Engineer: A loop histidine, right beside an arginine, marks our site on endoribonuclease YbeY from Betaproteobacteria.

The target sequence is: MAAPGSALAIQRASRARHIPTDRMLRAWARAALGRKANVTLRYVAEAEGQRLNREFRGKDYATNVLTFVYEGGPGLSGDVVICAPVVAREAREQGKEVAAHHAHLLVHGLLHLQGFDHERNAEAERMEARERAILRRLGFGDPY

The starting minibinder, 63 residues long, is: MDEEFTDEDQRIELAIQILQKMKEDVIEIMKTADLSDDEYEVLADIQQKIDEMIFNLIVDNNL

Predicted complex (target, then binder):
């Protein structure tokens, strides 16, 4: 039987509490990947998140999720970097479920890796609709 | 004789419904109460455990 061919490597470079289990993260990623992909999911602490956002986006603060697409052959590869302390802080400040916020940011990052975009209204509406569908399938509410 | 597939599915679904209700109550407290950092962390720990239990029940039973 043919496997989907996708792989998720999980790196935990943060001591933040409440990062979801590997089993949950793999299931969420499987739901979000519509094509063959090799993805590294890296959870980082605030200092590394700030350094990466400064280096690659020119912003001197840690952001919740960064995505990096590598040059592709027939398969997609890239990194999704989630700053776990930022996610925890945002969940508390916004009254969101911690697991739901992690799931949303992972799905969001994976859709970006697959070429979805949210810079224009029509593209944002399509991406948000796909995010909602995936999160609902996973048992989460509307992130928007 | 003891292993009716339908009866076990119903108990698992009921357990999930109970856990979802508990999660909703925890979430409501976390949104509305003026919690200390320690109190918040206890509730967040409880929420995380409930999420793990729901996830495992769903996956382990192909729901």
């Amino acid at each position: 039987m043919a496997a989907p061919g996708s792989a998720l490597a999980i790196q935990r470079a943060s001591r933040a509490r409440h990062i979801p289990t590997d089993r949950m993260l793999r299931a969420w990623a499987r739901a979000a990947l519509g094509r063959k992909a090799n993805v590294t999911l890296r959870y980082v602490a605030e200092a590394e998140g700030q350094r990466l956002n400064r280096e690659f986006r020119g912003k001197d603060y840690a952001t919740n999720v960064l995505t990096f697409v590598y040059e592709g052959g027939p398969g997609l590869s890239g990194d999704v970097v989630i700053c776990a302390p930022v996610v925890a802080r945002e969940a508390r400040e916004q009254g969101k479920e911690v697991a739901a916020h992690h799931a949303h940011l992972l799905v969001h990052g994976l859709l970006h890796l697959q070429g979805f975009d949210h810079e224009r209204n029509a593209e944002a509406e399509r991406m948000e609709a796909r995010e909602r569908a995936i999160l609902r399938r996973l048992g989460f509410g509307d992130p928007y | 004789m003891d292993e009716e597939f339908t009866d076990e599915d119903q108990r698992i679904e009921l357990a999930i419904q109970i856990l979802q209700k508990m999660k909703e109550d925890v979430i409501e407290i976390m949104k509305t109460a003026d919690l200390s950092d320690d109190e918040y962390e206890v509730l967040a720990d409880i929420q995380q455990k409930i999420d793990e239990m729901i996830f495992n029940l769903i996956v382990d039973n192909n729901l």

Analyst: All structures and outcomes here are computed predictions, so real binding may differ. Each variant is compared with the parent sequence, the best binder up to that point.

Engineer: Would you expect D51T, E52F and V59A to help this binder engage the target?

Analyst: No, they should hinder it badly. Thr51 gains a hydrogen bond to target Glu97 and Phe52 reaches target Met24, but Ala59 nearly loses target Arg23. Further along the helix, contacts with the target's Arg17 and His18 disappear, which may outweigh the gains.

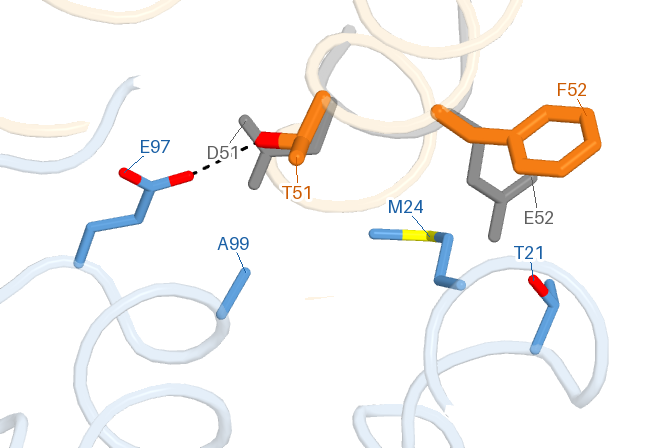
E52F and D51T near target Thr21, Met24, Glu97 and Ala99, with old side chains gray, new ones orange and target residues blue. These views use one predicted model apiece and draw its polar contacts as dashes; only those that persist from model to model count as bonds in the text.

Engineer: True or false: the A44V, F55V variant is predicted to bind less tightly than the parent sequence.

Analyst: False; it should bind more tightly, and both changes carry forward. Val44 keeps alanine's contact with target His18 and adds Val98, plausibly filling spare room. Val55 still rests against target Arg23 and Met24 but gives up Ala27. Neither change can take sole credit.

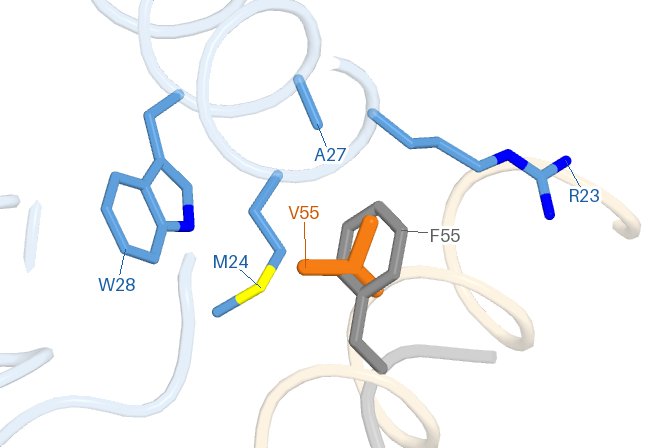
F55V beside target Arg23, Met24, Ala27 and Trp28.

Engineer: Does the K23R, Q48M variant hold on more tightly in the predictions?

Analyst: Seemingly not; its grip stays similar, so neither change is kept. Met48 spreads across target His18, Pro20, Val98 and Ala99. Binder Arg23 hydrogen-bonds to the target's Gly139 backbone but lacks lysine's salt bridge to Glu97, so gains and losses may cancel.

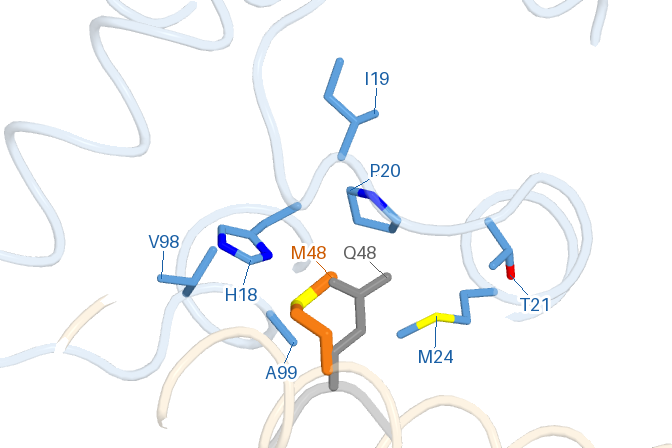
Q48M among target His18, Pro20, Met24, Val98 and Ala99.

Engineer: I'm worried D9Q, K23R and D51V might wreck binding. Should I be?

Analyst: No, they should enhance it, and all three carry forward. Val51 removes a negative charge near target Glu97 and lies against Met24 and Ala99, plausibly replacing repulsion with nonpolar packing. Binder Arg23 now keeps the Glu97 salt bridge while reaching target Phe140 and the Gly139 backbone. Position 9 makes no lasting contact either way.

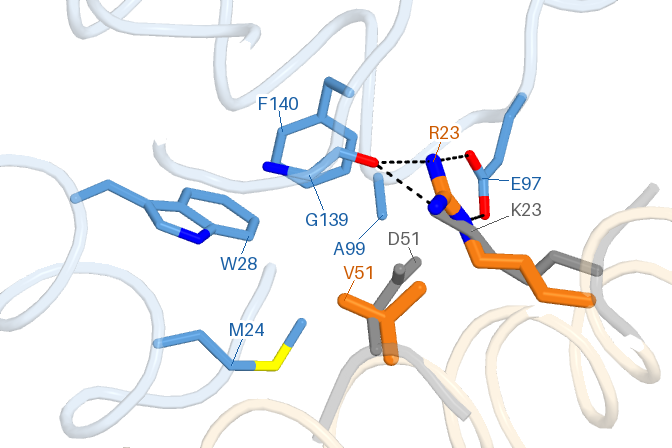
D51V and K23R with target Met24, Glu97, Ala99, Gly139 and Phe140.

Engineer: Would you expect Y40V and D60S to help engagement?

Analyst: No, they should hinder it severely. In the parent sequence, Tyr40 lies against target Arg92 and Asp60 pairs with target Arg23. The variant cannot be placed reliably, so its contacts are unknown, but it may lose support at both ends of the binder's second helix.

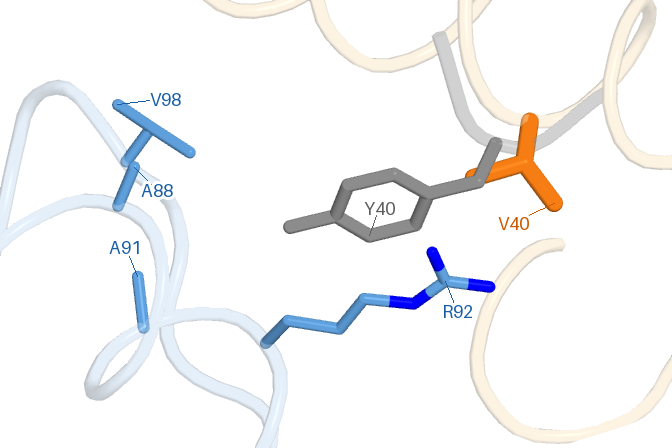
Y40V laid onto the parent sequence's pose, near target Ala88, Ala91, Arg92 and Val98.

Engineer: True or false: the Y40F, V59K variant is expected to bind less tightly.

Analyst: True, much less tightly, and in a different predicted pose. Phe40 leaves target Arg92, while Lys59 moves from target Arg23 to Arg42 and a salt bridge with Asp79. A positive charge may be unwelcome near target Arg23, though the missing tyrosine hydroxyl could also matter.

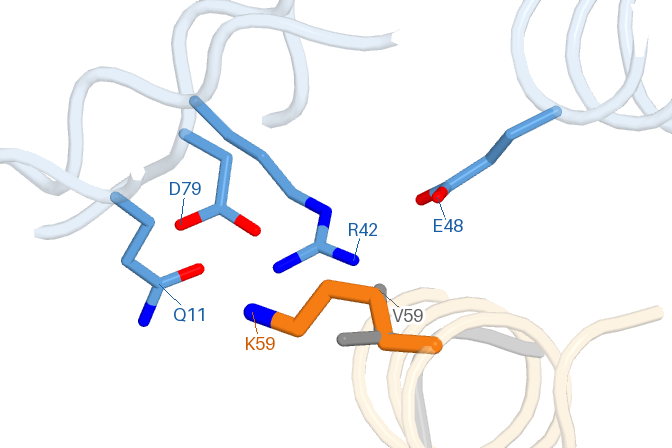
V59K with the old binder laid onto the new pose, near target Gln11, Arg42, Glu48 and Asp79.

Engineer: Does the S36W, E52L variant hold on more tightly?

Analyst: Seemingly not; its predicted grip loosens. Trp36, like serine, only grazes target Arg92, so its bulk adds little. Leu52 keeps target Met24 but loses Thr21, whose polar side chain may suit glutamate better.

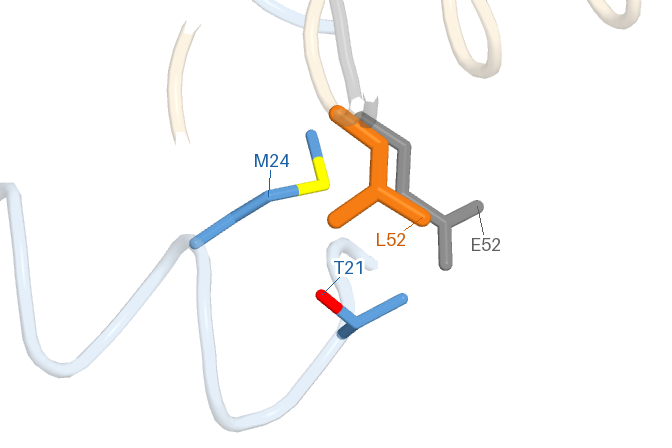
E52L beside target Thr21 and Met24.

Engineer: I'm worried Q48M and V59E might wreck binding. Should I be?

Analyst: No, binding should improve, and both join the parent sequence. Met48 trades glutamine's hydrogen bonds to the target backbone for packing across His18, Pro20, Val98 and Ala99. Glu59 keeps target Arg23, adds Ala27 and forms a salt bridge with Arg30. Both chemistries seem to suit their surroundings, but their shares cannot be separated.

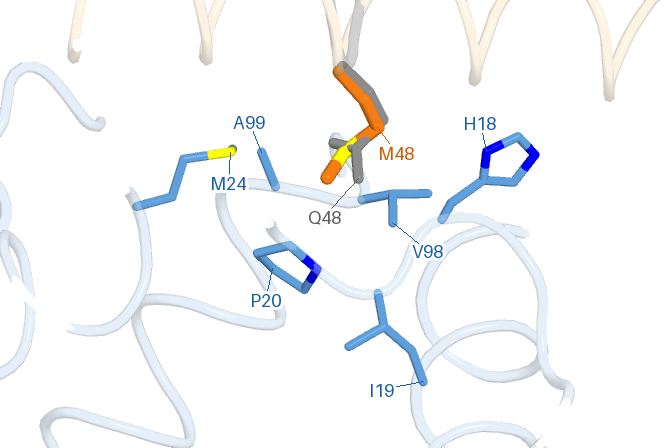
Q48M against target His18, Pro20, Val98 and Ala99.

Engineer: Would you expect Q20S, M48Y and E52V to help?

Analyst: No, they should hinder engagement greatly. Tyr48 keeps target His18 and hydrogen-bonds to the Ile19 backbone, but abandons Pro20, Val98 and Ala99, perhaps because a rigid ring fits less well than methionine. Val52 only brushes target Thr21 and Met24, and Ser20 loses a faint contact with target Gly139.

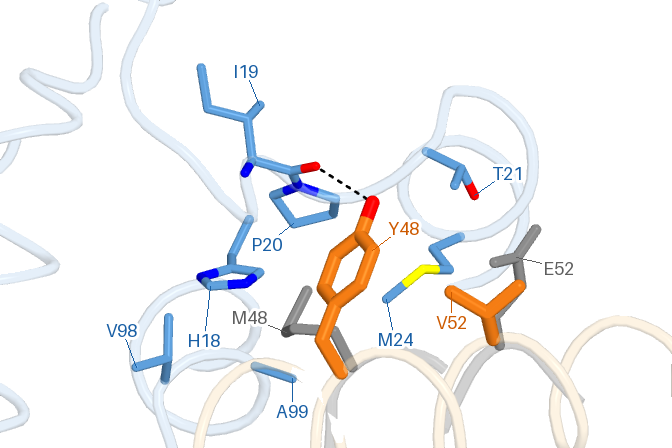
M48Y and E52V near target His18, Ile19, Pro20, Thr21 and Met24.

Engineer: True or false: the Q20S, E41N variant is predicted to bind less tightly.

Analyst: False; binding should be roughly equal, and the parent sequence stays. Asn41 loses the salt bridge to target Arg17 and the hydrogen bond to His18, yet lies against both. Binder Asp45 picks up a His18 hydrogen bond, possibly compensating. Position 20 has little contact to lose.

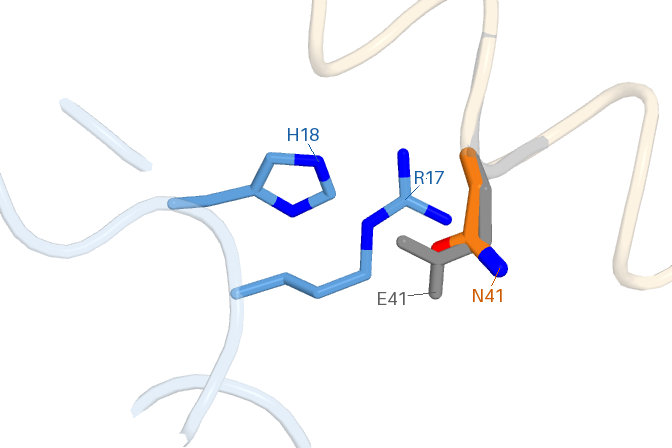
E41N beside target Arg17 and His18.

Engineer: Does the E41T, M48N, D60E variant hold on more tightly?

Analyst: Seemingly not; its modelled grip loosens. Short, polar Asn48 only skims the target patch that methionine covers. Thr41 touches target Arg17 without a salt bridge, and Glu60, despite keeping the charge, no longer pairs with target Arg23. Any of these losses could contribute.

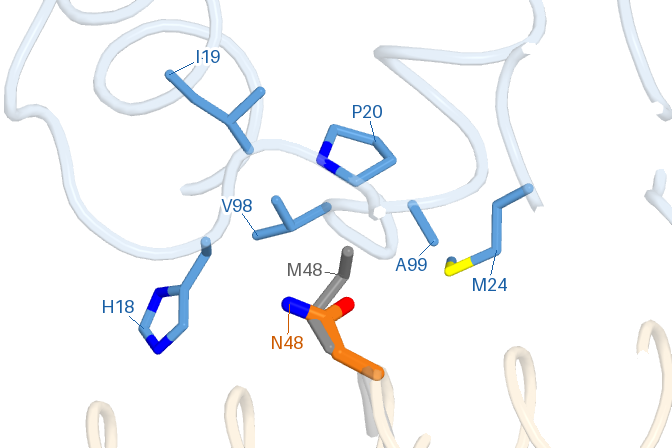
M48N among target His18, Pro20, Met24, Val98 and Ala99.

Engineer: Should I worry that D34K and V55F might wreck binding?

Analyst: No, they seem to leave predicted binding alone, and neither is kept. Phe55 reaches target Arg23 and Ala27 as well as Met24, but binder Val51 loses Met24 and binder Glu59 loses Ala27. The ring may simply take over its neighbors' contacts. Position 34 has no steady partner before or after.

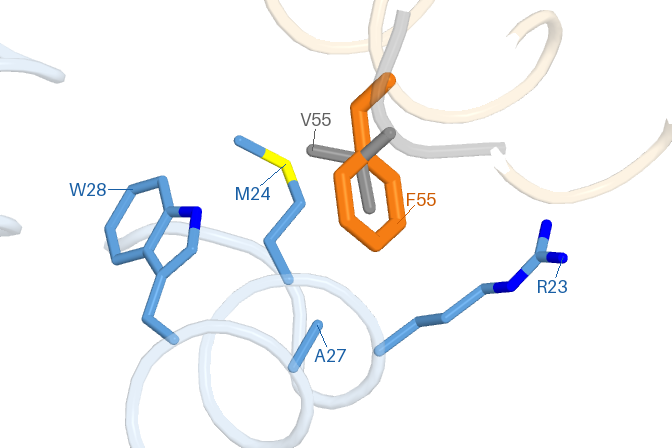
V55F beside target Arg23, Met24, Ala27 and Trp28.

Engineer: Would you expect D37Q and D45N to help?

Analyst: No, predicted engagement seems unaffected, so the parent sequence stands. Gln37 replaces a salt bridge to target Arg92 with a hydrogen bond, and Asn45 eases away from target His18. Neither negative charge appears essential.

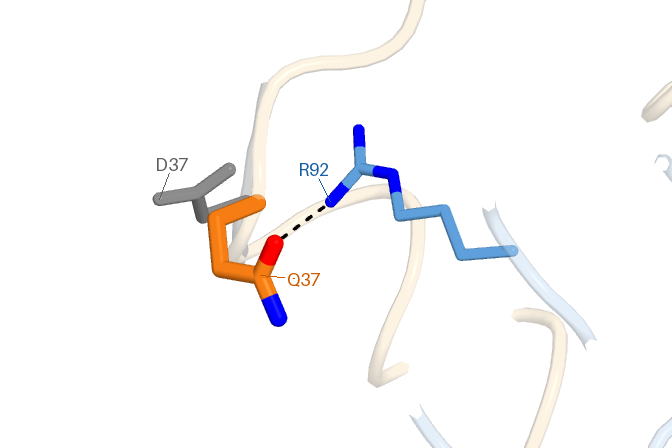
D37Q beside target Arg92.

Engineer: True or false: the F5Y, Q47A variant is expected to bind less tightly.

Analyst: False; binding should be about equal, and neither change carries forward. Position 5 has no lasting target contact with either ring. Gln47 only brushes target Glu97 and Val98, so alanine probably sacrifices little.

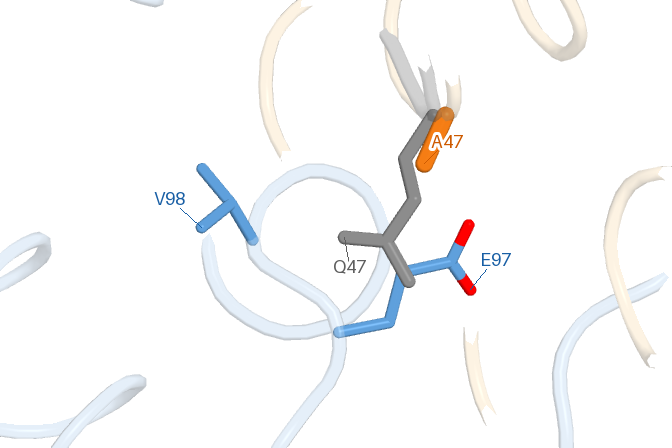
Q47A near target Glu97 and Val98.

Engineer: Does the R23K, I27H variant hold on more tightly?

Analyst: Seemingly not; its computed grip stays similar, and the parent sequence remains. Binder Lys23 loses target Phe140 but preserves the Glu97 salt bridge and the Gly139 backbone hydrogen bond, suggesting that either positive side chain serves. His27 adds contact with target Lys96 and a hydrogen bond to the Gly95 backbone, without evident net benefit.

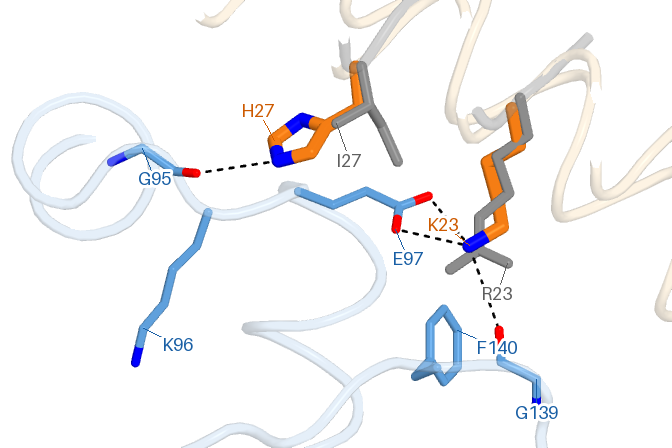
R23K and I27H with target Gly95, Lys96, Glu97, Gly139 and Phe140.

Engineer: I'm worried V44Y and M48F might wreck binding. Should I be?

Analyst: Yes, binding is predicted to worsen sharply. Tyr44 adds target Ala88, while Phe48 gains target Ile19 and Met24 but loses Ala99. Binder Glu41 also loses its hydrogen bond to His18. The contacts alone don't explain so large a drop, though two rings may crowd that target loop.

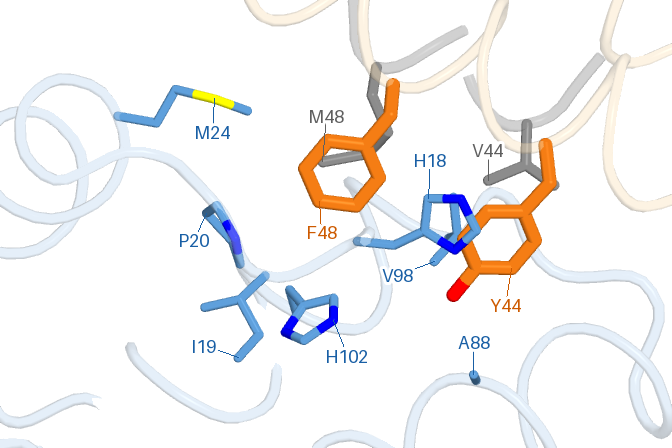
M48F and V44Y among target His18, Ile19, Pro20, Met24, Ala88 and Val98.

Engineer: Would you expect R23Q and E59D to help?

Analyst: No, they should hinder engagement. Neutral Gln23 hydrogen-bonds to target Glu97 but forfeits the salt bridge, along with Gly139 and Phe140. Shorter Asp59 loses target Ala27, though it pairs with both Arg23 and Arg30 of the target. The lost positive charge is a plausible cause, but it isn't isolated.

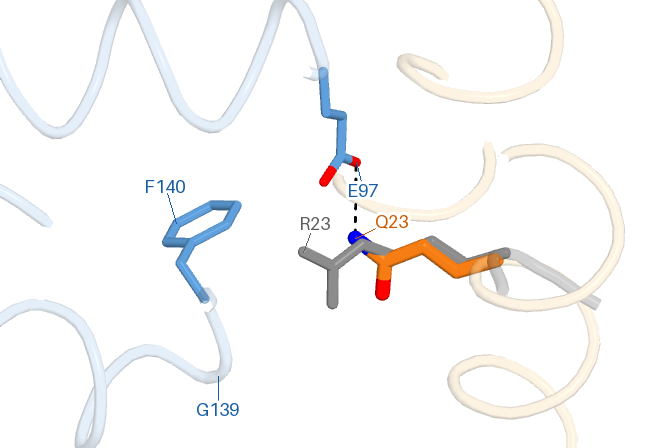
R23Q near target Glu97, Gly139 and Phe140.

Engineer: True or false: the Y40M, V44Y variant is predicted to bind less tightly.

Analyst: True, it should bind less tightly. Met40 scarcely reaches target Arg92, where tyrosine offers a flat ring to lean on. Tyr44 picks up Arg92 alongside target His18 and Val98, and binder Glu41 forms a salt bridge with that arginine, but these gains apparently don't compensate.

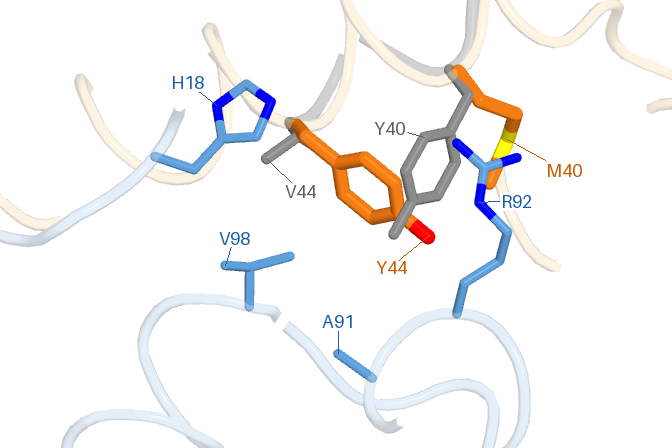
V44Y and Y40M with target His18, Ala91, Arg92 and Val98.

Engineer: Which design comes out best overall?

Analyst: The one carrying D9Q, K23R, A44V, Q48M, D51V, F55V and V59E. It is predicted to bind far better than the start, with a confidently modelled interface.

Its sequence is: MDEEFTDEQQRIELAIQILQKMREDVIEIMKTADLSDDEYEVLVDIQMKIVEMIVNLIEDNNL

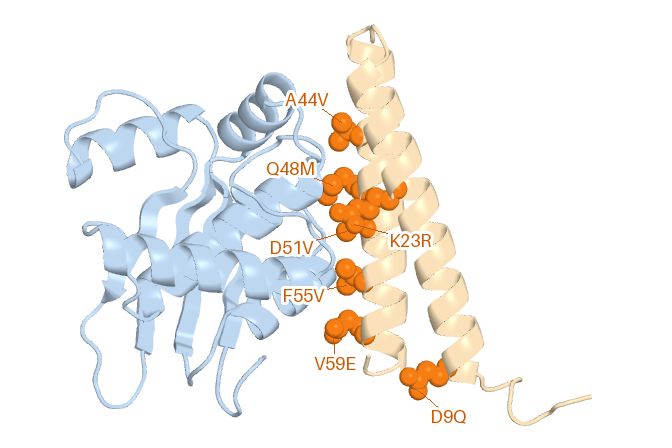
The whole final complex, with the target pale blue, the binder pale orange and side chains that differ from the start as orange spheres.

Engineer: So what does this target want from a binder?

Analyst: The predictions favor a nonpolar stripe along the binder's second helix: valine at 44, flexible methionine at 48 and valine at 51, covering target His18, Pro20, Met24, Val98 and Ala99. Binder position 55 accepts valine or phenylalanine.

Around that stripe, they favor complementary charges: arginine or lysine at binder position 23 for target Glu97, Glu59 for target Arg30, and Asp60 for target Arg23. They also favor keeping Tyr40 against target Arg92 and Glu52 against target Thr21 and Met24. The binder's acids at 37, 41 and 45 can give way to amides.

Because the changes come in groups, advice on single positions is inference. Still, the predictions argue against aromatic rings at 44 or 48, a short polar residue at 48, hydrophobic replacements at 52, alanine or lysine at 59, and giving up either Tyr40 or the binder's positive charge at 23.